A binder for this site has to cover a small nonpolar patch, formed where a helix meets a loop, while accommodating the acidic and basic side chains around it. The target is the protein required for attachment to host cells from Planctomicrobium piriforme, or possibly one domain of it, and the binder is a helical minibinder of 84 residues.

Target sequence: MSYRREPRISNDTWILVADRAHAVVYHSIWPELAKLEPVQSLNHPEGSAHRDDVLTDRPGRFAAPGVPMQSGEPQTDFRHRTANDFAVELVDRLEQGRNNNEFGRLIVVAPPLFLGVLRDRYSAPLAKTIVLELDKELAEASTPEIADHVRQHLAEAVATT

Starting binder: MEEELEELKKQARKLLKAGKTGTKKDVIRAIKRHSKAYKIVMKAANKPLKAGEQVDLAEDLMEEAYGTFTLVLQAAISQYLKRQ

Predicted structure:
Amino acid sequence: MSYRREPRISNDTWILVADRAHAVVYHSIWPELAKLEPVQSLNHPEGSAHRDDVLTDRPGRFAAPGVPMQSGEPQTDFRHRTANDFAVELVDRLEQGRNNNEFGRLIVVAPPLFLGVLRDRYSAPLAKTIVLELDKELAEASTPEIADHVRQHLAEAVATT
Amino acid sequence: MEEELEELKKQARKLLKAGKTGTKKDVIRAIKRHSKAYKIVMKAANKPLKAGEQVDLAEDLMEEAYGTFTLVLQAAISQYLKRQ
Repeated sequence: MSYRREPRISNDTWILVADRAHAVVYHSIWPELAKLEPVQSLNHPEGSAHRDDVLTDRPGRFAAPGVPMQSGEPQTDFRHRTANDFAVELVDRLEQGRNNNEFGRLIVVAPPLFLGVLRDRYSAPLAKTIVLELDKELAEASTPEIADHVRQHLAEAVATT
Repeated sequence: MEEELEELKKQARKLLKAGKTGTKKDVIRAIKRHSKAYKIVMKAANKPLKAGEQVDLAEDLMEEAYGTFTLVLQAAISQYLKRQ
């Protein structure tokens, strides 16, 4: 019989590298992060394609003479909404991984604005797993380049905290 | 224990600096000092505990020291080698 201790944080580490149109989730092992293995890719083609979003969301076109211009206009608000849709999808995937104990530590790499969009959607338990956020555009970078950025910034973070 | 961990982090920052801009001699010296500070943390964390002291706290400190040591050593060496 053993007394219950707080569970040790798993060394399984997920690294999300994303922008508003593409994401890859990598798995690695803390703290060495020697090898990053892709575990999932996600695409959000509407991050760049406003026509698909507009056409899909015009239910009253046949019956309404003035389809609300807000739903049909190519504006910056339209691109912000599609980024929110992708962030929901990404966070749902991260939550599934957390609930399934697929990682104990999370690293998030995304451009600054998209990082903010993701941040708004984390649950408190998910946010607690995040050990590093990098505001970098690395979605098209090679795996060795991603690993190098992550390891360098982690080293600086742990040395200063 | 807190003082030993802070000294480890101080040596870690020096090693990262040496990796970015130092000579080979600077890096070797910084590695030695960083390793010494790490060993001091690990020795302090492994001392026999008085009855009733928290074993979990010692384990948490050892994990933090190991992570700091590993990440910093790897990063500094990698940075130095890229400049060769």

All structures here are computed, so every effect on binding is a prediction rather than a measurement. Each mutant carries edits to the incumbent, the best binder up to that point.

The edit p.Ala75Gly likely leaves predicted complex formation about the same. Ala75, in binder helix 3, hydrogen-bonds through its backbone to target Gln152, whereas Gly75 only grazes target Gln152 and Ala155. Neither that bond nor the methyl group appears essential. The starting design stays the incumbent.

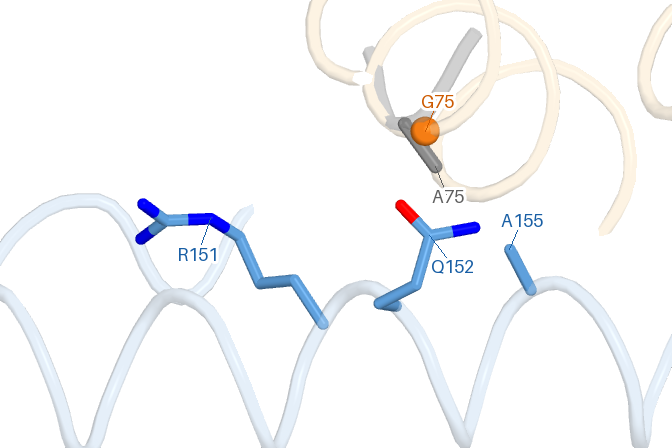
The p.Ala75Gly edit beside target Arg151, Gln152 and Ala155, with the old side chain in gray, the new in orange and target residues in blue. Only one of the repeated predictions is pictured each time, with dashes for its possible hydrogen bonds; the description keeps to bonds found in a majority of the models.

Checked in silico, p.Glu63Asp with p.Val72Lys looks like a large downgrade. In binder helix 3, Glu63 starts in faint contact with target Arg8, and Val72 with target Ala155, Val158 and Ala159. The mutant cannot be placed reliably on the target. A charged lysine may be costly beside three nonpolar residues, but its effect cannot be separated from that of shortening the acid.

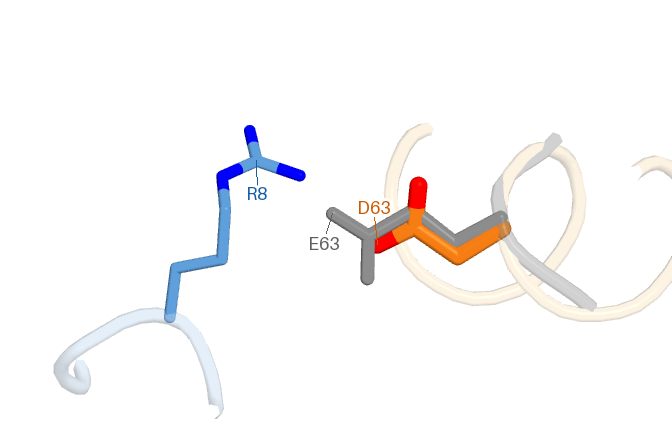
The p.Glu63Asp edit near target Arg8, with the mutant overlaid on the incumbent's pose.

The edit p.Lys9Thr seems to diminish predicted affinity sharply. Lys9, in binder helix 1, lies against target Thr161 and hydrogen-bonds to its backbone; with threonine, no convincing bound arrangement emerges. The short, branched side chain probably cannot reach the end of the target chain as lysine does.

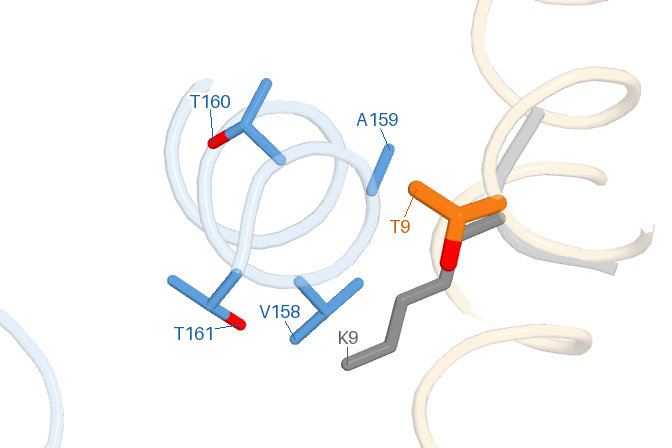
The p.Lys9Thr edit superposed on the incumbent's pose, with target Val158, Ala159, Thr160 and Thr161.

Together, p.Arg13Met and p.Gln79Asp are predicted to disfavor complex formation strongly. In binder helix 1, Arg13 rests on target Ala159 and hydrogen-bonds to its backbone, while Met13 touches target Ala159 and Thr160 without that bond. In helix 3, Asp79 keeps the hydrogen bond that Gln79 makes to target Gln152. The cost could come from the lost bond or from a more negative binder facing target Asp148 and Glu156; this mutant isolates neither edit.

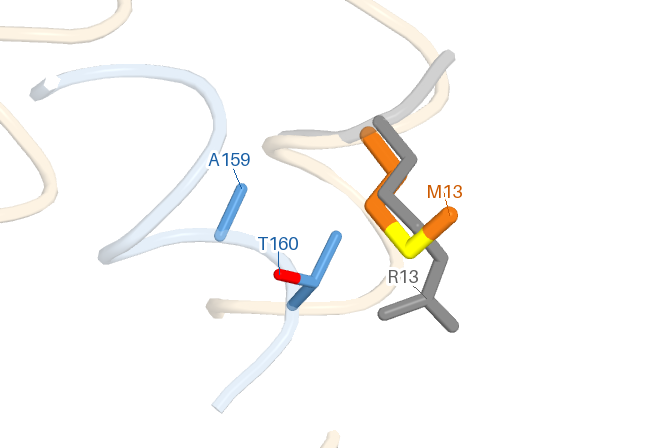
The p.Arg13Met edit beside target Ala159 and Thr160.

In silico, p.Leu71Arg with p.Lys82Val looks like a severe downgrade. Leu71, in binder helix 3, nestles among target Trp30, Pro31, Leu154, Ala155 and Val158, and Lys82, further along that helix, forms a salt bridge with target Asp148. The mutant has no dependable docked position. Putting a charge in the nonpolar patch and removing an ion pair are both plausible causes.

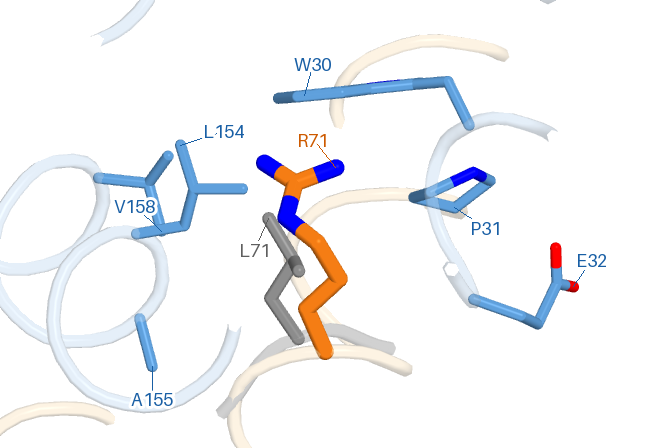
The p.Leu71Arg edit overlaid on the incumbent's pose, among target Trp30, Pro31, Glu32, Leu154, Ala155 and Val158.

The edit p.Ser78Asn seems to reduce modelled affinity greatly. Ser78, in binder helix 3, only brushes target Asp148 and Gln152, yet with asparagine the binder's placement becomes uncertain. Such light contacts do not explain the loss, though there may be little room for a larger side chain.

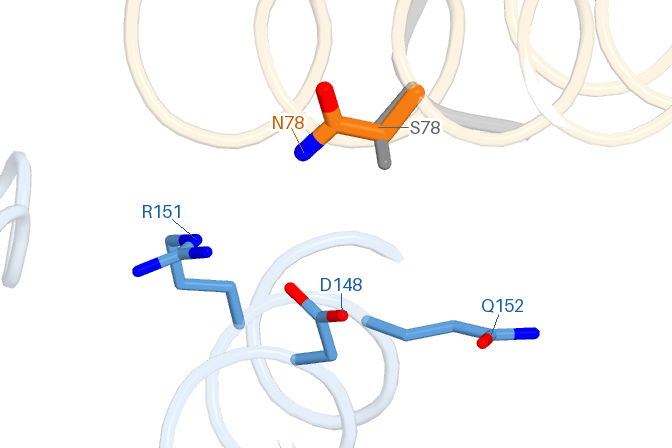
The p.Ser78Asn edit with target Asp148, Arg151 and Gln152.

The edit p.Lys20Met is expected to disfavor complex formation heavily. Lys20, in binder helix 1, forms a salt bridge with target Glu156, and the mutant finds no well-defined binding position. Methionine offers a long side chain without the charge, which suggests that the ion pair is what matters.

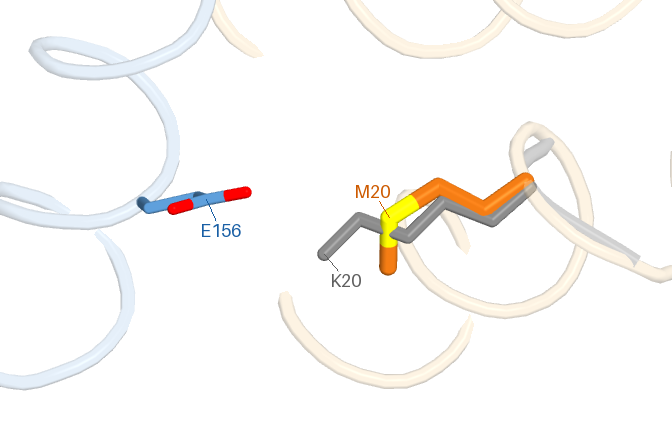
The p.Lys20Met edit opposite target Glu156, superposed on the incumbent's pose.

Checked in silico, p.Arg13Leu looks like a wash, and the incumbent is unchanged. Leu13 still rests on target Ala159 but lacks arginine's hydrogen bond to the backbone, and target Trp30 trades its contact with binder Leu71 for one with binder Glu63. The bond and charge at position 13 thus appear dispensable. That casts suspicion on p.Gln79Asp in the earlier pair, although methionine need not behave like leucine.

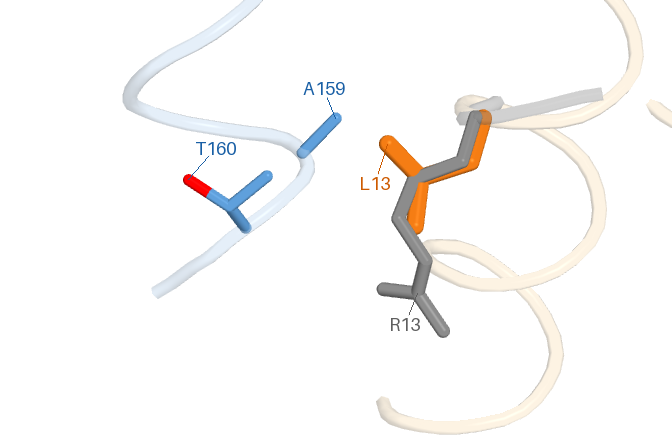
The p.Arg13Leu edit beside target Ala159 and Thr160.

Combining p.Thr70His with p.Gln79Leu seems to diminish predicted affinity steeply. In binder helix 3, Thr70 sits against target Pro31 and Glu32, and Gln79 hydrogen-bonds to target Gln152. No trustworthy complex emerges for the mutant. Histidine may crowd the target loop, and leucine's side chain cannot hydrogen-bond, so either edit or both could be responsible.

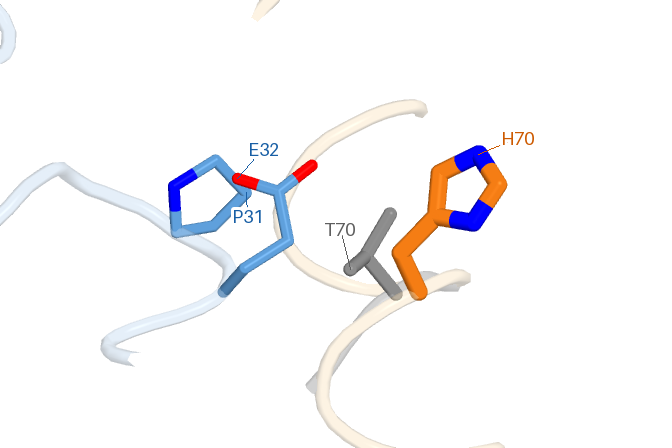
The p.Thr70His edit overlaid on the incumbent's pose, next to target Pro31 and Glu32.

The edit p.Tyr66Gln likely disfavors modelled complex formation by a wide margin. Tyr66, in binder helix 3, lies on target Pro31 and hydrogen-bonds to target Glu32, while the glutamine mutant cannot be docked with any certainty. A flexible, neutral amide may give up those interactions without supplying anything in return.

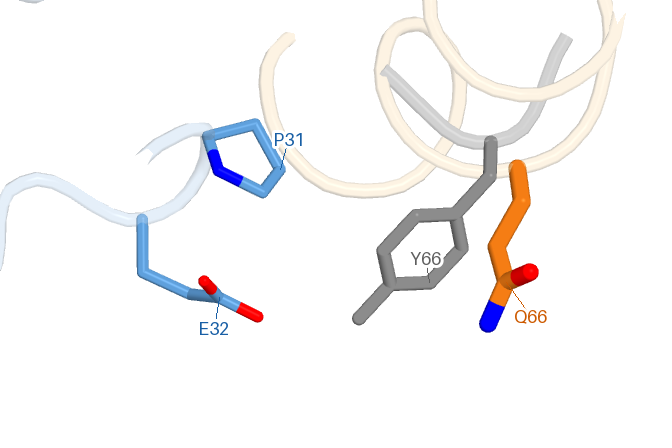
The p.Tyr66Gln edit superposed on the incumbent's pose, with target Pro31 and Glu32.

In silico, p.Ala65Ser with p.Tyr66Lys looks like an upgrade, and this mutant becomes the incumbent. Position 65, in binder helix 3, has no persistent target contact before or after. Lys66 has none either, giving up tyrosine's contacts with target Pro31 and Glu32, so the contacts do not explain the gain. Lysine might offer a longer-range attraction to target Glu32 that glutamine cannot, but serine may also contribute, and both edits carry forward.

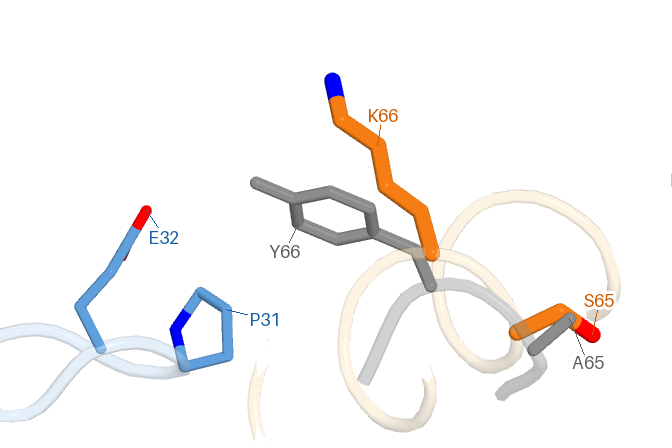
The p.Tyr66Lys and p.Ala65Ser edits with target Pro31 and Glu32.

The edit p.Lys20His seems to lower computed affinity drastically. It removes the lysine that pairs with target Glu156, and the binder's position is again unresolved. Histidine is shorter and mostly uncharged at neutral pH, so this result and the methionine one both point to a need for a positive charge with enough reach.

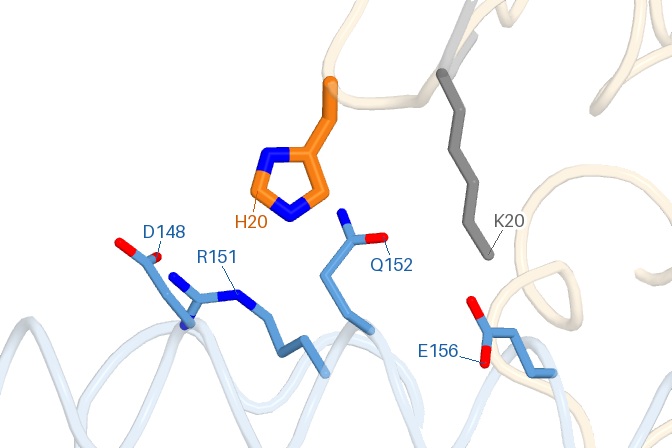
The p.Lys20His edit overlaid on the incumbent's pose, with target Asp148, Arg151, Gln152 and Glu156.

The edit p.Lys9Phe is predicted to disfavor complex formation strongly. In this incumbent, Lys9 contacts target Ala159 and Thr161 and hydrogen-bonds to the latter's backbone, whereas Phe9 only skims target Val158 and Ala159. Binder Leu57 and Asp60 pick up contacts with target Tyr3, including a hydrogen bond from Asp60, but these do not compensate. Taken with the threonine result, this suggests that position 9 needs a long, flexible hydrogen-bond donor.

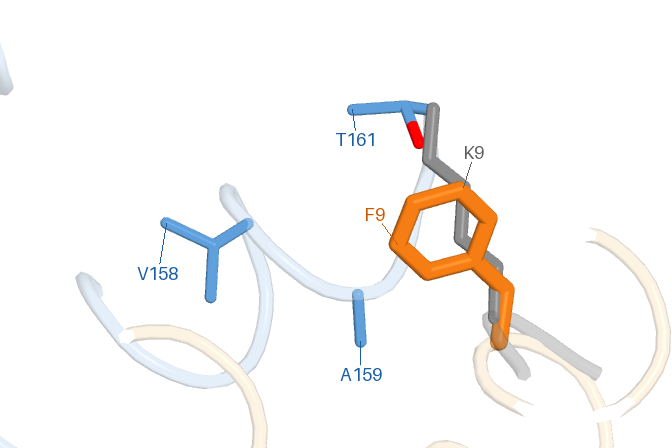
The p.Lys9Phe edit near target Val158, Ala159 and Thr161.

Checked in silico, p.Thr70Val looks like an upgrade and gives a new incumbent. Valine sits against target Pro31 and Glu32 just as threonine does, with a methyl in place of the hydroxyl. A nonpolar group of similar size probably suits the proline ring and sheds water more cheaply, without the bulk of the histidine tried earlier. Elsewhere, binder Asp56 gains contact with target Arg4 and a hydrogen bond to the backbone of target Arg5, and binder Glu59 gains a hydrogen bond to target Ser2. These may contribute too.

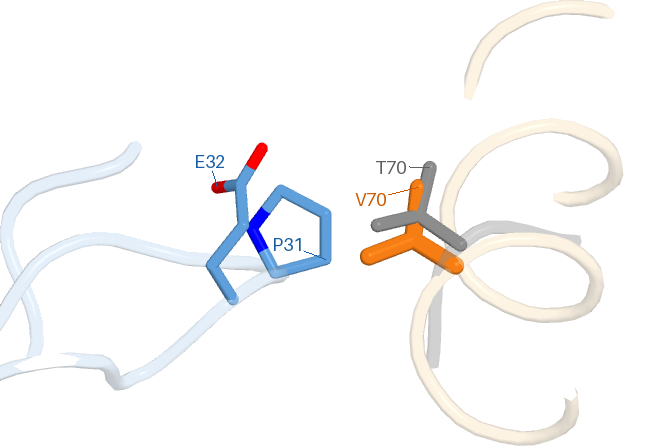
The p.Thr70Val edit next to target Pro31 and Glu32.

The edit p.Thr68Lys seems to diminish predicted affinity and is not kept. Thr68, in binder helix 3, leans on target Val158, and Lys68 reaches target Pro31 as well. Binder Asp60 gains a salt bridge with target Arg8, and binder Leu71 a contact with target Arg151. However, binder Asp56 loses its contact with target Arg4 and its hydrogen bond to the backbone of target Glu6, and binder Glu59 loses its bond to target Ser2. A long, charged side chain between two nonpolar residues may shift the helix and loosen its hold on the target's N-terminal loop.

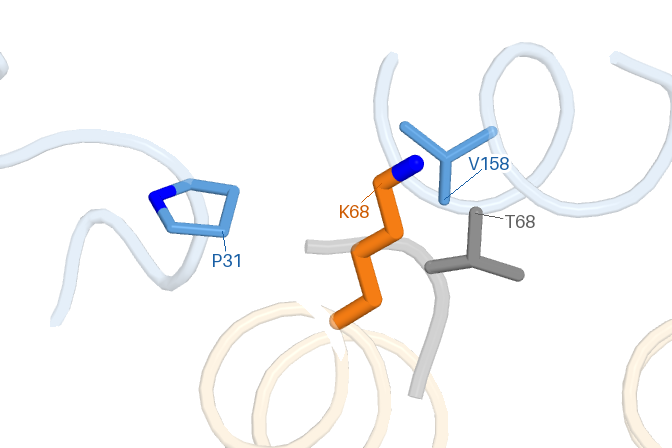
The p.Thr68Lys edit with target Pro31 and Val158.

The best design overall carries p.Ala65Ser, p.Tyr66Lys and p.Thr70Val. It is predicted to be a far better binder than the starting design, and its interface is modelled with confidence.

Final binder: MEEELEELKKQARKLLKAGKTGTKKDVIRAIKRHSKAYKIVMKAANKPLKAGEQVDLAEDLMEESKGTFVLVLQAAISQYLKRQ

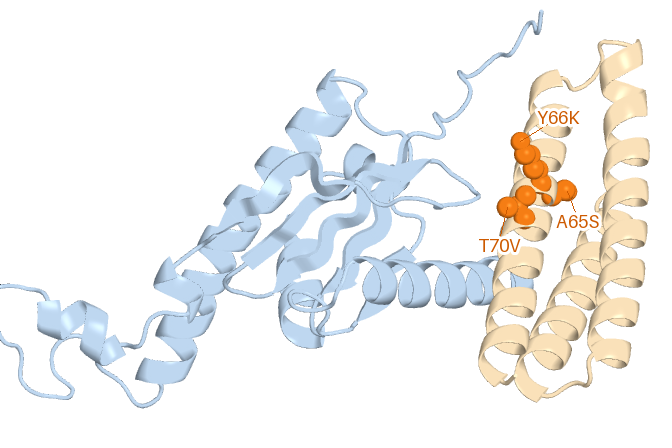
The whole final complex, with the target in pale blue, the binder in pale orange and the side chains that differ from the start as orange spheres.

For this target, the predictions favor a compact, uncharged center on binder helix 3. Binder Leu71 sits in the patch formed by target Trp30, Pro31, Leu154, Ala155 and Val158, with Thr68, Val70 and Val72 alongside it, and valine is preferred to threonine at position 70. On binder helix 1, they favor lysine at position 9, reaching target Thr161, and at position 20, pairing with target Glu156. Binder Ser65 and Lys66 are favored as a pair, for reasons that remain unclear.

Polar contacts complete the modelled rim. Binder Gln74 and Gln79 hydrogen-bond to target Glu32 and Gln152 respectively, and binder Lys82 pairs with target Asp148. The binder acids Asp56, Glu59, Asp60 and Glu63 between them engage target Arg4, Arg8 and Arg105. None of these rim positions is tested alone, so their individual worth is uncertain. Leucine at binder position 13 and glycine at 75 are tolerated without clear benefit.

The predictions argue against removing the charge at binder positions 9 and 20, and against glutamine at 66, lysine at 68 or asparagine at 78. More tentatively, because the evidence comes from paired edits, they favor keeping Gln79 and Lys82, avoiding a bulky residue at 70, and keeping charged side chains out of positions 71 and 72.